# Fitting a minibinder to a human phosphatase

The binder covers a mixed surface on human phosphatidylglycerophosphatase and protein-tyrosine phosphatase 1, where loops and helices present a tryptophan and several leucines among polar and charged groups.

Target sequence: KVPGRAHRDWYHRIDPTVLLGALPLRSLTRQLVQDENVRGVITMNEEYETRFLCNSSQEWKRLGVEQLRLSTVDMTGIPTLDNLQKGVQFALKYQSLGQCVYVHCKAGRSRSATMVAAYLIQVHKWSPEEAVRAIAKIRSYIHIRPGQLDVLKEFHKQITARATKDGTFVISKT

Starting binder, 87 residues: SKIKKELRKYFKKNGLDADGMAEGEYDMLLDEFEEIDDPEEKYMFLVGIKKYFFPGIPDPKEFVENLIERAEGDEEDKEFIRLLRRR

The binder's second helix lies against target Trp10, Leu25 and Leu28, while its third meets target Phe52, Leu53 and Lys106. All structures and binding effects here are computed rather than measured, and may be mistaken. Each trial mutates the baseline, the best design so far.

## 1. E23W/Y52K

Binder Glu23, in helix 2, has no steady target contact. Binder Tyr52, in helix 3, rests against target Glu49, Leu53 and Lys106, with a backbone hydrogen bond to that lysine.

Predicted affinity is lower, and no reliable binding arrangement emerges. Trading an aromatic ring for a positive charge near a lysine may be unfavorable, though neither mutation is tested alone.

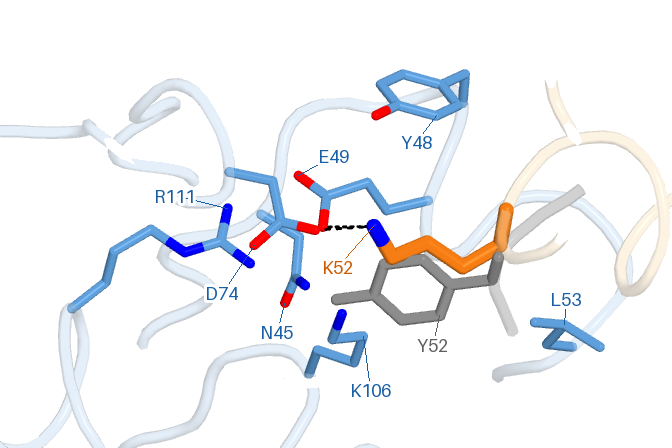
Y52K near target Glu49, Leu53 and Lys106, with the old side chain gray, the new one orange and target residues blue. These views use one predicted model apiece and draw its polar contacts as dashes; the text goes by what most predictions agree on, which may be fewer bonds.

## 2. E25L/M28T

Binder Glu25 and Met28, in helix 2, both touch target Trp10, and the methionine also reaches target Leu28.

The variant is inferior by the score and cannot be placed with confidence. Threonine, short and branched, may fail to span the patch that methionine covers.

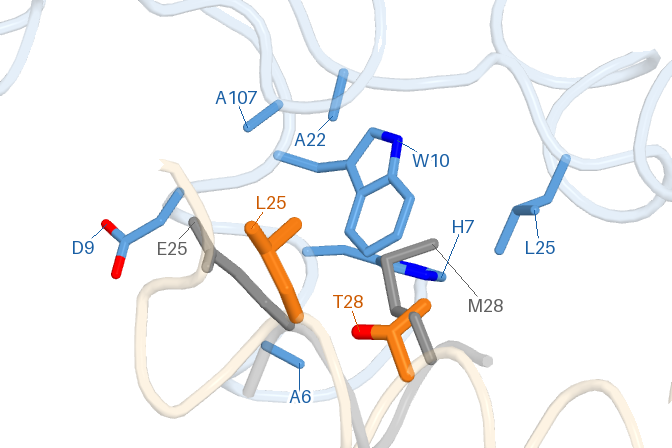
E25L/M28T with target His7, Trp10 and Leu25.

## 3. E23F/M28L/L29W

Along helix 2, binder Glu23 has no steady partner, Met28 contacts target Trp10 and Leu28, and binder Leu29 contacts target Trp10 and Leu25.

Predicted affinity is lower, with the binder's position uncertain. All the replacements are hydrophobic, which suggests that this patch also demands a particular shape.

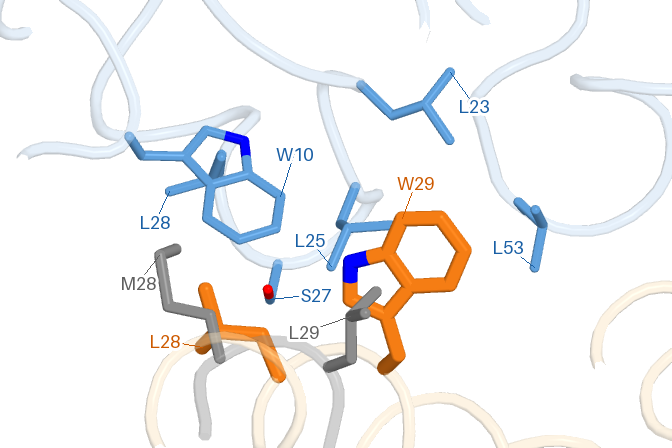
M28L/L29W with target Trp10, Leu25 and Leu28.

## 4. N14Q/G24S/G48A

Binder Asn14 in helix 1 and Gly24 in helix 2 make no lasting contact, while Gly48 in helix 3 grazes target Leu53.

This design is far superior by the score and becomes the baseline. Binder Ser24 meets target His7 and hydrogen-bonds to the backbone of target Arg8. Binder Ala48 settles against target Leu53, binder Ala22 gains contact with target His7, and the new Gln14 remains unengaged. Replacing the glycines plausibly fills small gaps and steadies the helices, but the credit cannot be divided.

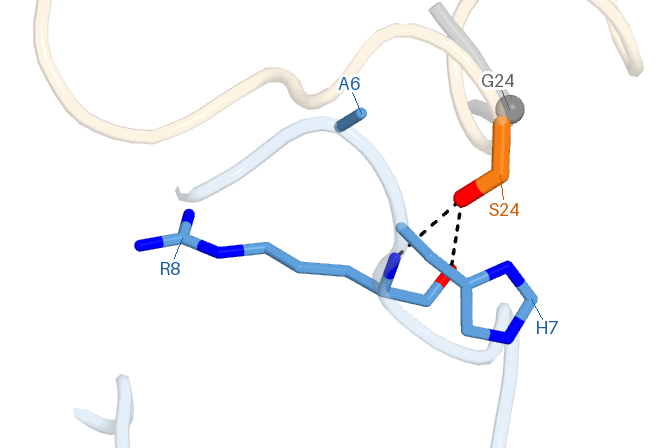
G24S beside target Ala6, His7 and Arg8.

## 5. S24N/F53Q

Binder Ser24 engages target His7 and Arg8, and binder Phe53, in helix 3, lies against target Leu23 and Lys106.

Predicted affinity is far lower. Binder Asn24 keeps the serine's contacts, but Gln53 only brushes target Lys106. That lysine loses its hydrogen bond to binder Tyr52, though it gains a salt bridge with binder Asp19. Lost aromatic packing seems the likelier cause.

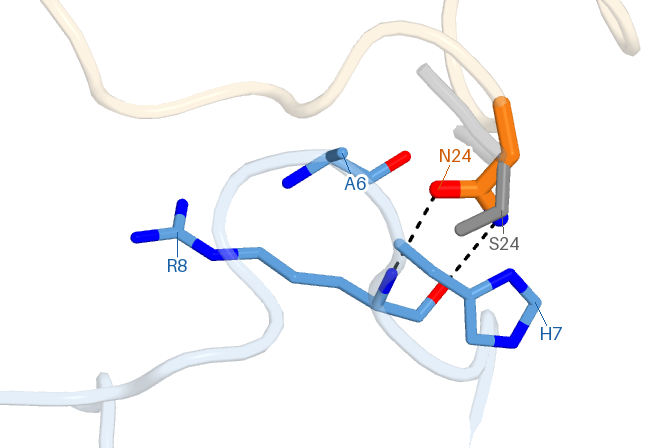
S24N beside target Ala6, His7 and Arg8.

## 6. L16D/E25L

Binder Leu16 sits in a loop without a steady partner, and Glu25 touches target Arg8 and Trp10.

Predicted affinity is higher, and both mutations are carried forward. The binder shifts, its Asp16 forming a salt bridge with target Arg109. Binder Leu25 and Ser24 lie against target Trp10, while binder Leu29 leaves it. Charge pairing and a nonpolar neighbor for the tryptophan could both help. Since E25L is tolerated here, suspicion in trial 2 falls more on M28T.

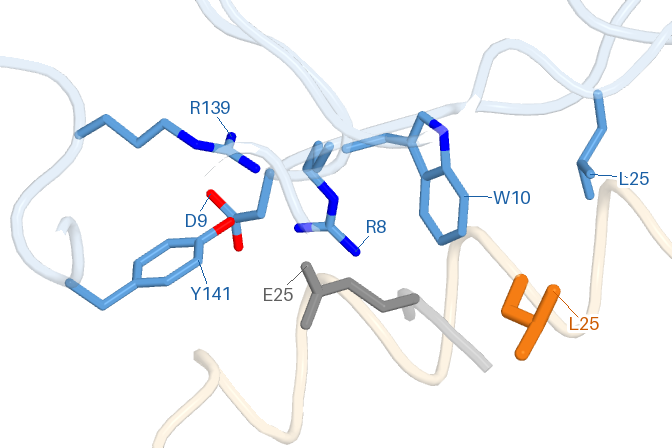
E25L with target Arg8, Trp10 and Tyr141.

## 7. D16Y/A48V

Binder Asp16 pairs with target Arg109, and binder Ala48 contacts target Leu53.

The result is far inferior by the score. The binder docks differently, with Tyr16 skimming target Arg26 and binder Val48 against target Asp9 and Trp10. Losing the salt bridge, crowding the alanine's site, or both may explain the move.

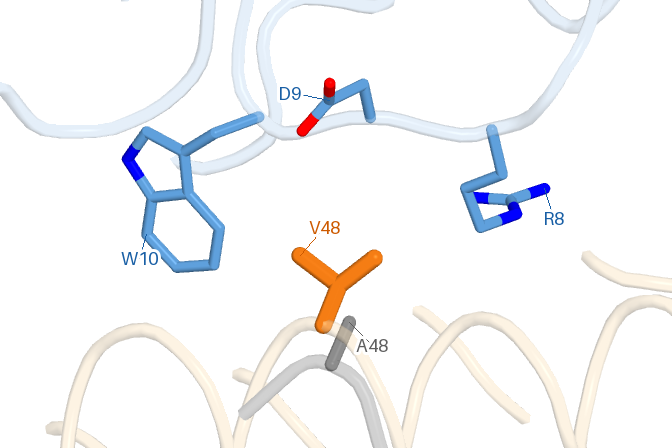
A48V with target Arg8, Asp9 and Trp10, the old binder overlaid on the new pose.

## 8. Y10Q/F45L

Binder Tyr10, in helix 1, has no steady contact, whereas Phe45, in helix 3, leans on target Leu53.

The pair is superior by the score and joins the baseline. Binder Gln10 stays unengaged, and Leu45 scarcely reaches target Leu53. Hydrogen bonds appear from binder Gln14 and the Phe53 backbone to target Lys106, and from the binder's Met28 backbone to target Ser27, while binder Ile49 loses packing. The mutated residues' own contacts do not explain the gain; a subtle resettling might.

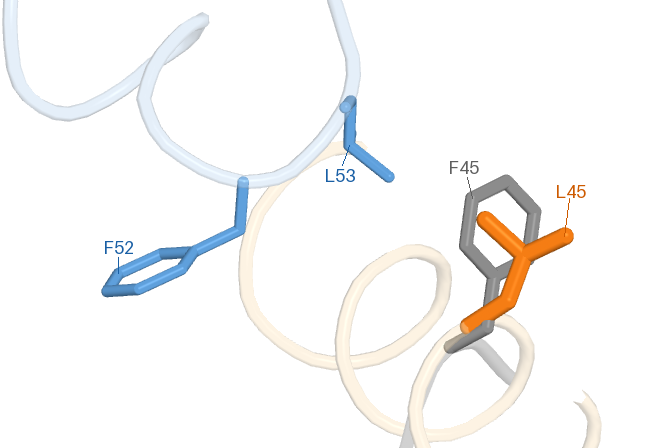
F45L near target Phe52 and Leu53.

## 9. D27W/D31L

In helix 2, binder Asp27 touches target Arg5. Binder Asp31 forms a salt bridge with that arginine and contacts target Lys1.

Predicted affinity is far lower, and no dependable pose is found. Hydrophobic side chains probably make poor substitutes for acids facing this positively charged stretch.

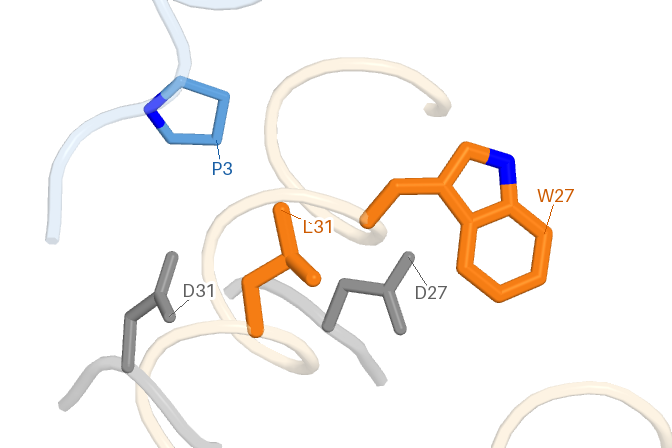
D27W/D31L with target Pro3, the old binder overlaid on the new pose.

## 10. M28S/L30Q/P55W

Binder Met28 spans target Trp10, Leu25 and Leu28. Nearby, binder Leu30 grazes target Arg5, and the binder's loop residue Pro55 grazes target Lys106.

By the score this variant is far inferior, and its placement is unresolved. Shrinking the methionine removes the most extensive packing of the three, making it the leading suspect.

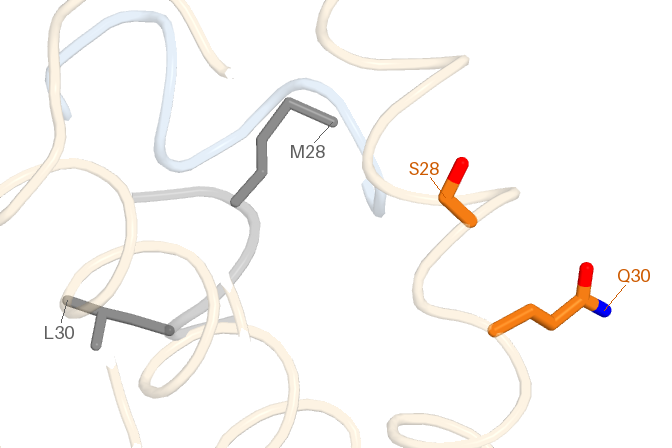
M28S/L30Q, the old binder overlaid on the new pose, with no target residue near enough to draw.

## 11. D31E/Y52I

Binder Asp31 engages target Lys1 and Arg5, while binder Tyr52 now rests on target Tyr48 and Phe52.

Predicted affinity is about unchanged, so the baseline stays. Binder Glu31 preserves the salt bridge, and Ile52 meets target Tyr48, Glu49, Leu53 and Lys106. That lysine gains a hydrogen bond to the isoleucine's backbone but loses those to binder Gln14 and Phe53. Retaining an acid and a hydrophobic side chain appears sufficient here.

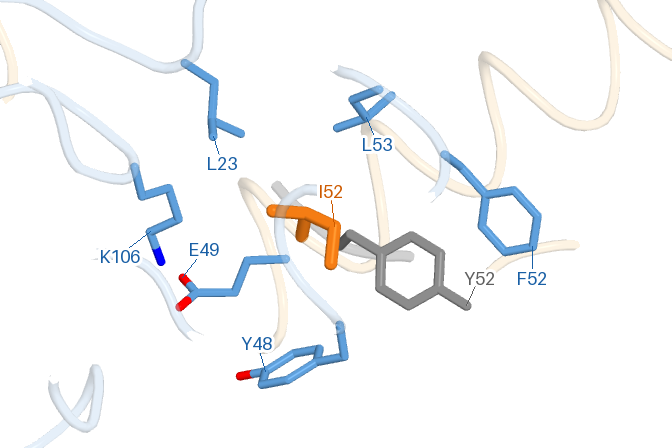
Y52I among target Tyr48, Glu49, Leu53 and Lys106.

## 12. G20R/E34D

In helix 2, binder Gly20 lightly touches target Asp9, and binder Glu34 forms a salt bridge with target Lys1.

The design is inferior by the score. Binder Arg20 reaches target Tyr141, and binder Asp34 keeps the bridge. The hydrogen bond from binder Met28 to target Ser27 disappears, but other interactions form, so the contacts offer no clear explanation.

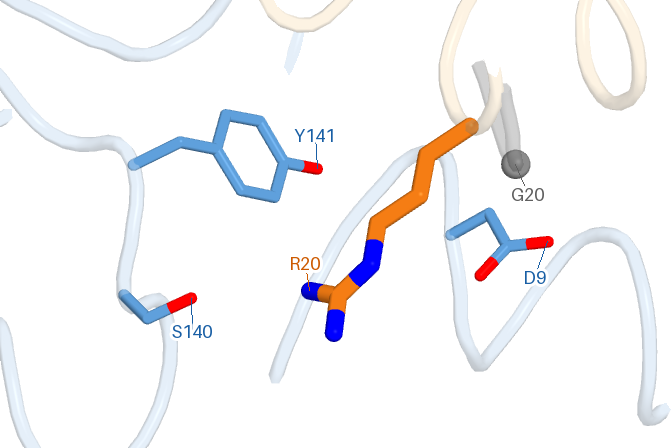
G20R near target Asp9, Ser140 and Tyr141.

## 13. G15E/E32S

The backbone of binder Gly15, in a loop, hydrogen-bonds to target Arg109. Binder Glu32, in helix 2, bonds to the backbone of target Arg26 and Ser27 and to that serine's side chain.

Predicted affinity is far lower. In a different pose, binder Glu15 has no steady partner and Ser32 just reaches target Phe52. Serine is probably too short for the glutamate's network, and the loop may also need glycine's flexibility.

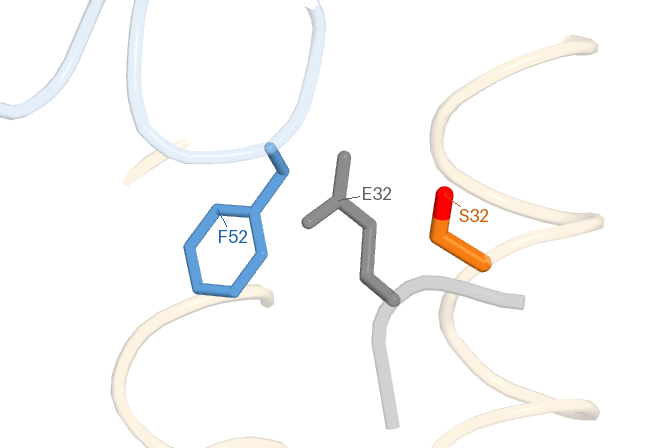
E32S with target Phe52, the old binder overlaid on the new pose.

## 14. M21K/M28I/I49F

Binder Met21, in helix 2, contacts target Trp10 and Tyr141, and binder Met28 covers target Trp10, Leu25 and Leu28. In helix 3, binder Ile49 brushes target Leu53.

The variant is far inferior by the score, with no convincing pose. Added charge, branching or bulk could each disrupt the nonpolar fit.

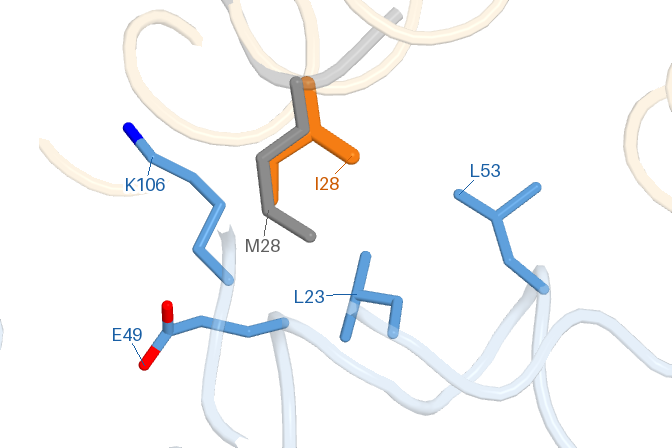
M28I with target Leu23, Glu49, Leu53 and Lys106, the old binder overlaid on the new pose.

## What this target wants

The best design comes from trial 8 and carries Y10Q/N14Q/L16D/G24S/E25L/F45L/G48A. Its modelled interface is confident, and its predicted affinity is far higher than the starting binder's.

Final sequence: SKIKKELRKQFKKQGDDADGMAESLYDMLLDEFEEIDDPEEKYMLLVAIKKYFFPGIPDPKEFVENLIERAEGDEEDKEFIRLLRRR

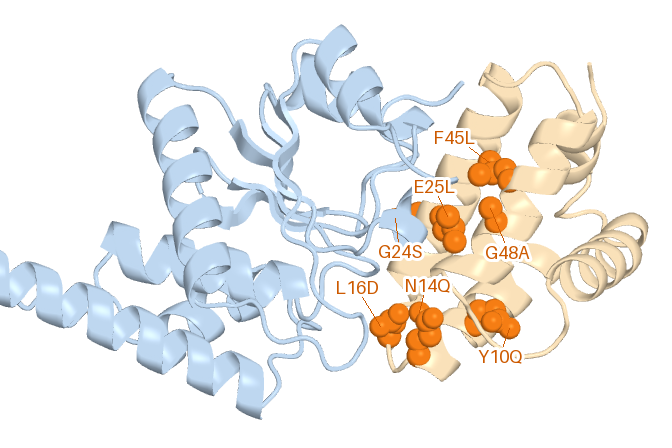
The final complex, with the target pale blue, the binder pale orange and side chains that differ from the start as orange spheres.

The predictions favor nonpolar cover for target Trp10, supplied by binder Phe11, Met21, Leu25, Met28 and Phe53. Every variant replacing Met28 fares worse, although none changes it alone. Small side chains suit binder positions 24 and 48, and position 52 accepts tyrosine or isoleucine.

Around this core, the predictions favor acids: binder Asp16 facing target Arg109, binder positions 31 and 34 facing target Arg5 and Lys1, and binder Glu32 reaching the backbone of target Arg26 and Ser27. With the caution that mutations always come in groups here, they argue against removing these acids, reshaping Met28, or putting lysine or glutamine in place of the hydrophobic residues at the interface.